A helical minibinder against an archaeal OB domain

The starting design is an 88-residue minibinder that lays its first and fourth helices across the strands and loops of an OB domain-containing protein from Archaea. The structures and outcomes described here are all computed predictions, untested by experiment.

Target sequence: MKAKDLRAESKVDSIELTVTSKGEVREFSSRSGAVGKVCDCKVKDADGDELQVTLWNEEIERVQANDRIRISNGWVREWRGNLQVSAGRYGRLEVLK

Starting design: GSEEEEIDEIEDVILEVVWEAREGPLSYEEVADLLEEAARDPELSRRVRRVLRRIARRFRRAGEEGEEPRDPSDLYLKAKSLIAEEFQ

On binder helix 1, E11 and D12 pair with target R26, while L15 and W19 rest against a patch around target F28, V38 and W56. Binder E20 and, from helix 2, E37 form salt bridges with target R31. Helix 4 and the loop before it cover target W56, W75, R77 and W79, with binder K80 reaching target D40. All mutations are in the binder, and each mutant is compared with the baseline, the best design so far.

Set against the starting design, E20Q is predicted to bind far less well. Binder E20 lies against target S30 and R31, with a salt bridge and a backbone hydrogen bond to the arginine. The mutant cannot be placed confidently, but since glutamine keeps the shape and drops the charge, the charge probably matters.

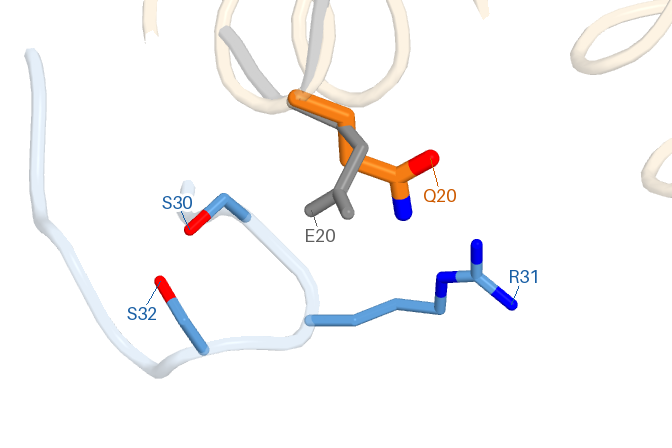
E20Q laid onto the earlier pose near target S30, R31 and S32, with the old side chain gray, the new one orange and target residues blue. Throughout, dashed lines are the polar contacts of just the one model drawn; some don't hold up in repeat predictions, and the text doesn't count them.

K80R is predicted to bind more tightly and becomes the baseline. The helix 4 arginine keeps the salt bridge to target D40 and the packing on W79, trading a backbone hydrogen bond with W79 for a hydrogen bond to Q84. Its longer reach may help. Elsewhere, binder E4 gains a salt bridge to the target's own R80, and binder Y76 loses its hydrogen bond to D40.

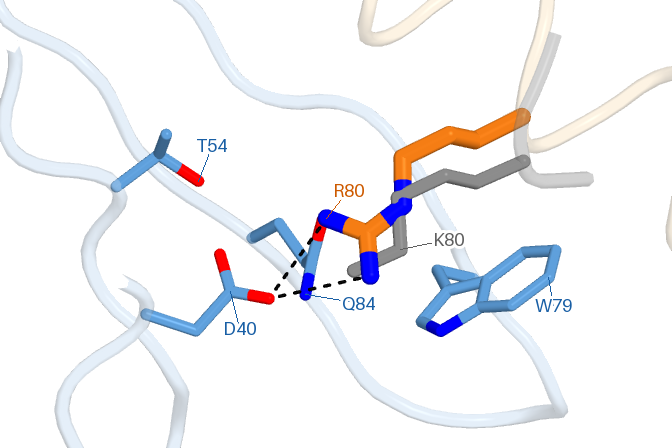
K80R with target D40, T54, W79 and Q84.

R70P lowers predicted binding. In the baseline, this loop arginine hydrogen-bonds to the backbone of target N73, G74 and A87 and lies on W75 and Y90. Proline, short and without a hydrogen-bond donor, makes no lasting contact, which plausibly explains the loss.

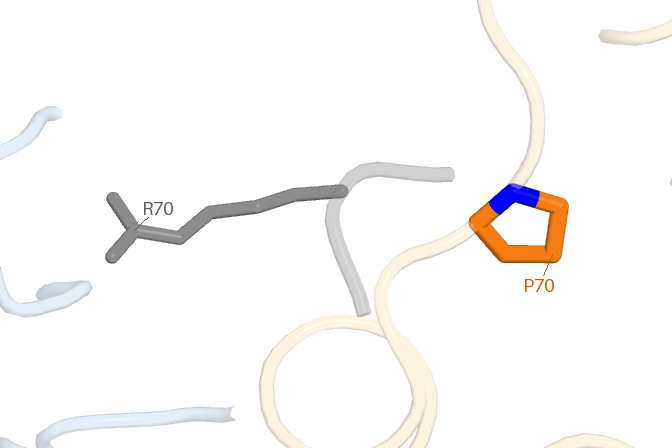
R70P, with the old binder laid onto the new pose and no target residue near enough to draw.

Given E37R, the model expects weaker binding. The helix 2 salt bridge to target R31 disappears, and the new arginine, now sharing that residue's charge, finds no stable partner.

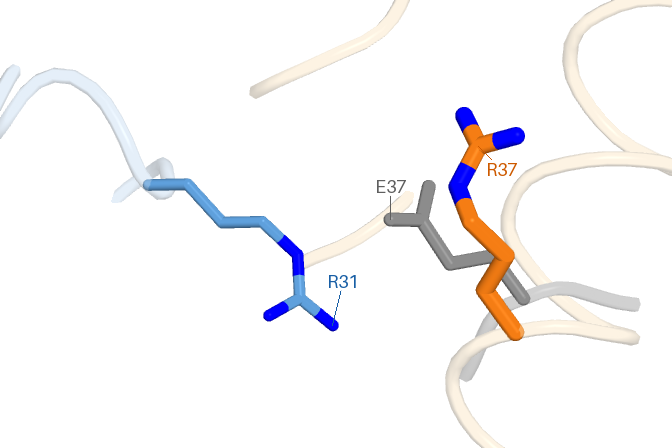
E37R with target R31.

The mutant combining E23Q, P72V, K78L and R80K is predicted to be far inferior to the baseline. Beforehand, binder E23 grazes target A34, P72 rests on R89, K78 lies against the like-charged R77, and binder R80 pairs with D40. No reliable pose emerges, and the loss cannot be assigned to any one mutation.

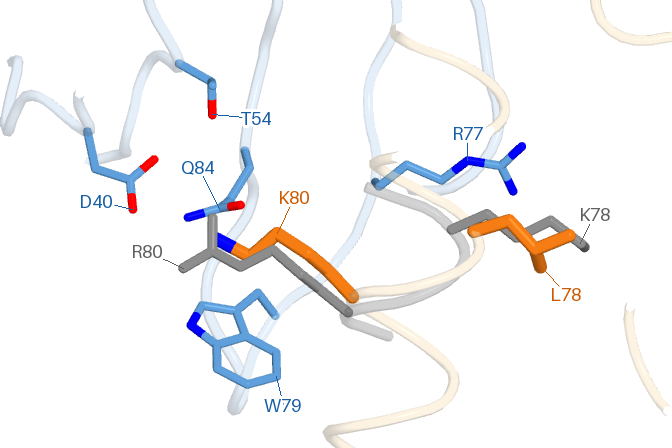
R80K and K78L laid onto the earlier pose, with target D40, T54, R77, W79 and Q84.

E37N is expected to bind more loosely than the baseline. Asparagine also loses touch with target R31. Since a neutral and a positive replacement both do worse, the missing salt bridge is a better explanation than repulsion alone.

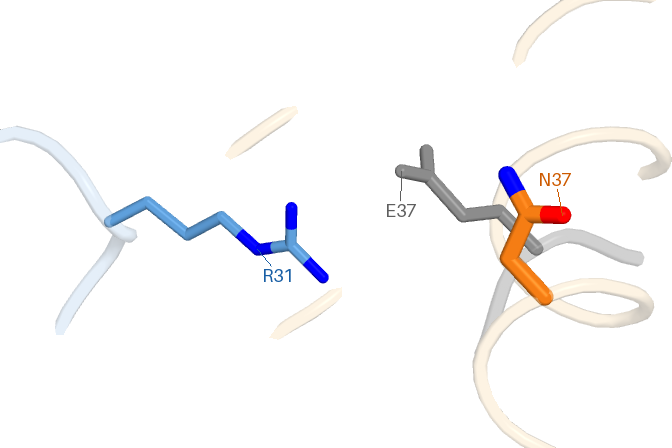
E37N with target R31.

Together, E4Q and S73K sharply lower predicted binding. Binder Q4 only brushes target R80, where glutamate made a salt bridge. On helix 4, lysine stays against target W56 and reaches E59, but gives up serine's hydrogen bonds to W56 and S86, and binder P72 leaves R89. A long side chain may fit poorly here, though either mutation could be responsible.

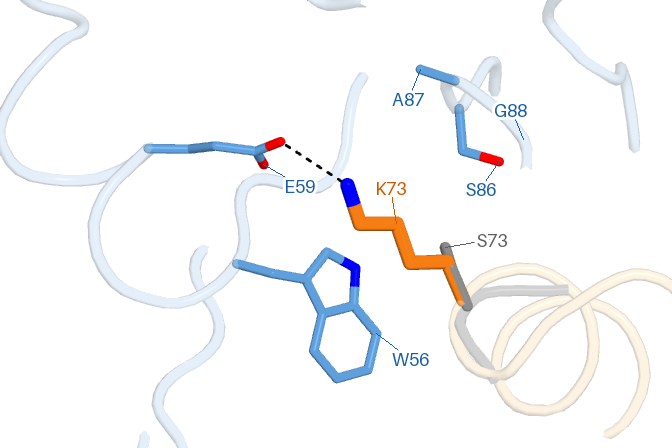
S73K with target W56, E59, S86, A87 and G88.

With D8E, expected binding is essentially unchanged, and the baseline stays. Both helix 1 acids make the same backbone hydrogen bond with target R26, so the extra methylene seems to matter little.

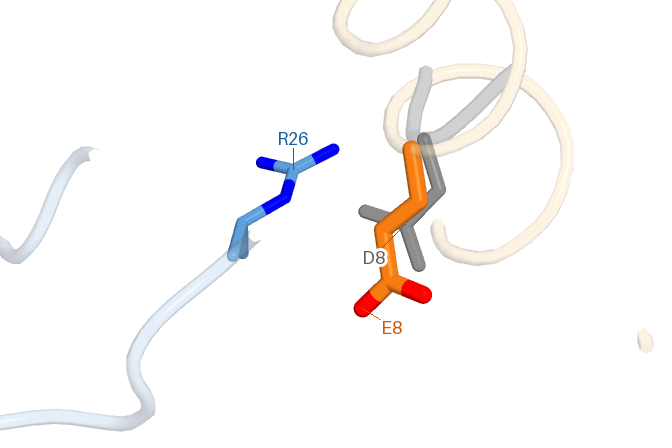
D8E with target R26.

The combination of E11D, D12P, E20Q and R70M is computed to bind far worse. It alters the acids paired with target R26 and R31, removes the arginine that bonds to the target backbone, and puts proline within helix 1. The resulting pose is uncertain. E20Q was very costly alone, so this says little about the others.

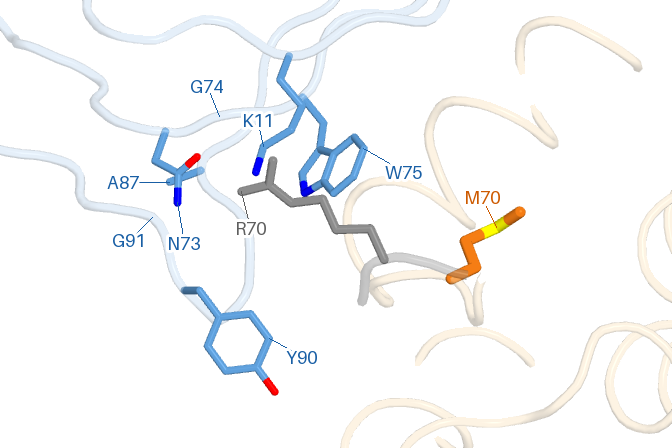
R70M with target N73, G74, W75, A87 and Y90 among the residues drawn.

E11D with R80F is predicted to be a much looser binder. Aspartate shortens an acid that reaches target R26, and phenylalanine cannot replace binder R80's salt bridge to D40 or hydrogen bond to Q84. Either could hurt, and there is no dependable pose to examine.

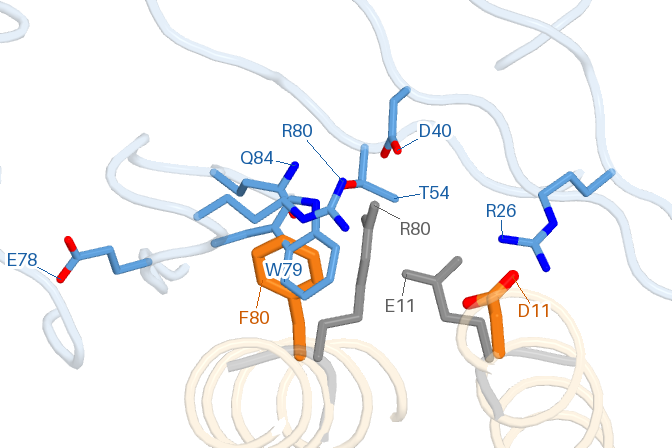
R80F and E11D laid onto the earlier pose, with target R26, D40, W79 and Q84 among the residues drawn.

L34A with D74E greatly reduces predicted binding. Binder L34, on helix 2, only skims target R31, while D74, on helix 4, bonds to W75 and pairs with R77. The model cannot settle on a placement. Alanine may weaken the binder's own packing, or glutamate may be too long, but the two are not separated.

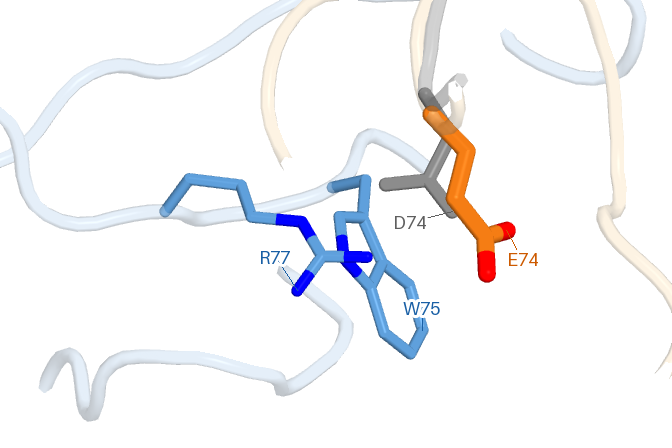
D74E with target W75 and R77.

Given P72I, the model expects improved binding, and this becomes the baseline. At the start of helix 4, proline rests on target R89, whereas isoleucine packs against W56. A branched hydrocarbon on an indole ring is a good hydrophobic match, apparently outweighing the loss of binder E4's salt bridge and binder W19's hydrogen bond to the V35 backbone.

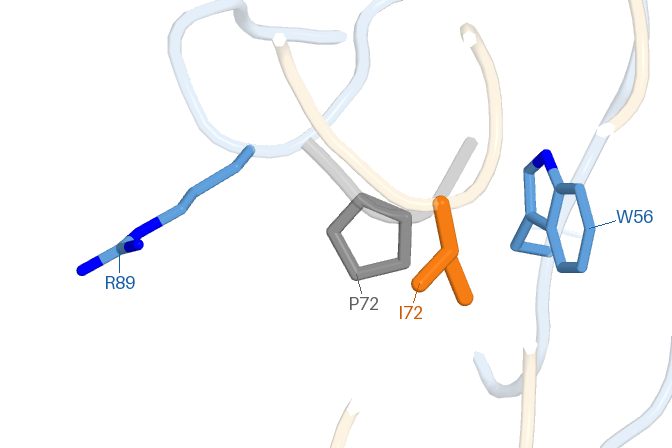
P72I with target W56 and R89.

Against this baseline, S73T is indistinguishable in predicted binding and is not kept. Threonine retains the hydrogen bond to target W56, loses the one to S86 and leans on R77. Binder D71 gains a salt bridge to R77, but binder R70 comes close to that same positive charge, and binder L15 leaves V38 and W56. The changes seem to cancel.

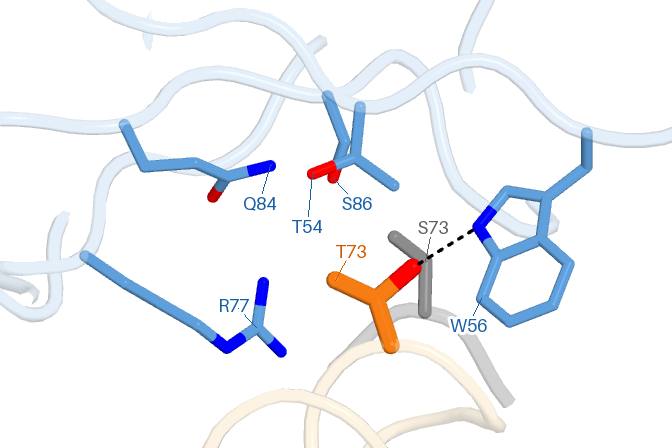
S73T with target T54, W56, R77, Q84 and S86.

The mutant carrying E9R, L44Y, S73T and R80K is computed to bind more tightly, and all four mutations are carried forward. Position 9 in helix 1 and position 44 in a loop make no steady target contact before or after. T73 behaves as it did alone, the restored K80 pairs with target D40 and packs on W79, and binder E20 regains its salt bridge to R31. S73T alone was neutral and arginine earlier outdid lysine, so the gain may be indirect or depend on the combination.

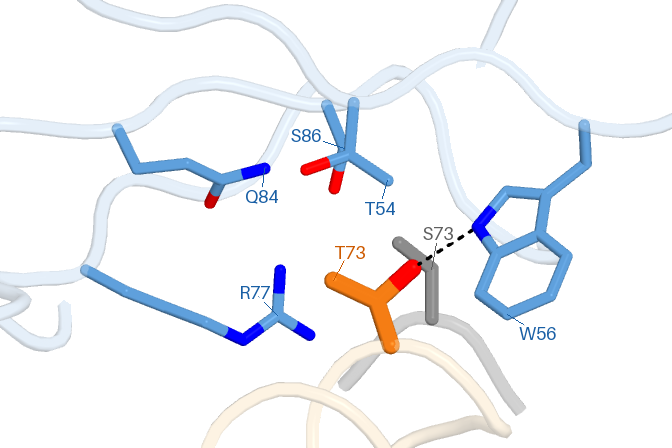
S73T, within the combined mutant, with target T54, W56, R77, Q84 and S86.

G24N lowers predicted binding steeply. Neither residue at this loop position holds a target contact, yet distant binder D71 and T73 lose their contacts with target R77. Glycine may allow a backbone turn that positions the helices, though the local contacts offer no explanation.

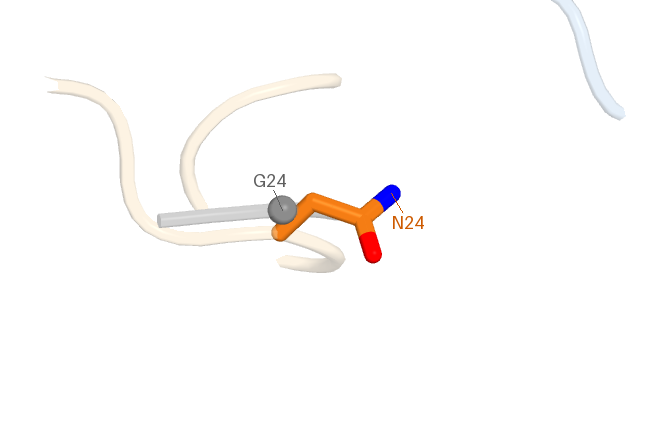
G24N, with no target residue near enough to draw.

With V13I and A79G, the model expects stronger binding, and both are kept. Neither position, in helices 1 and 4 respectively, steadily touches the target before or after. Binder E11 gains packing on target R26 and L15 returns to V38, while binder L77 loses a backbone hydrogen bond with W79. The helices may settle differently, but neither mutation can be credited individually.

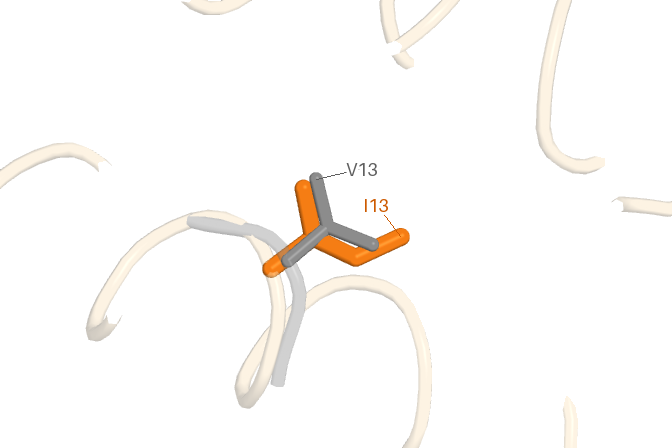
V13I, with no target residue near enough to draw.

This is the best design of the run, with a confidently modelled interface and far better predicted binding than the start. It carries E9R, V13I, L44Y, P72I, S73T and A79G, with position 80 back at lysine.

Final design: GSEEEEIDRIEDIILEVVWEAREGPLSYEEVADLLEEAARDPEYSRRVRRVLRRIARRFRRAGEEGEEPRDITDLYLKGKSLIAEEFQ

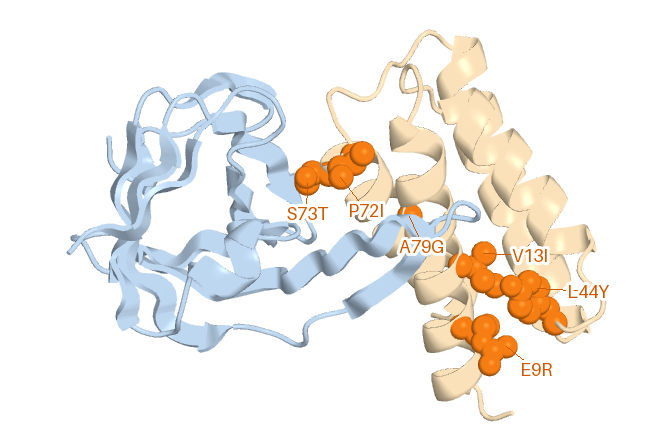
The final complex, with the target pale blue, the binder pale orange and side chains that differ from the start as orange spheres.

The predictions favor a binder that meets this target's arginines with acids and covers its aromatic residues with hydrophobic side chains. The clearest evidence is for glutamates at binder positions 20 and 37, facing target R31, and isoleucine at 72, against W56. The final model also places binder D8, E11 and D12 at target R26, D71 and D74 at R77, and L15, W19, Y76 and L77 over the surface spanning F28, V38, W56 and W79, though most of these were never varied alone. Binder position 73 suits serine or threonine, bonding to target W56, and position 80 suits lysine or arginine, pairing with D40. The predictions argue against removing the charges that face R31, replacing binder R70 with proline, or exchanging binder G24 for asparagine, even though that glycine makes no steady contact with the target.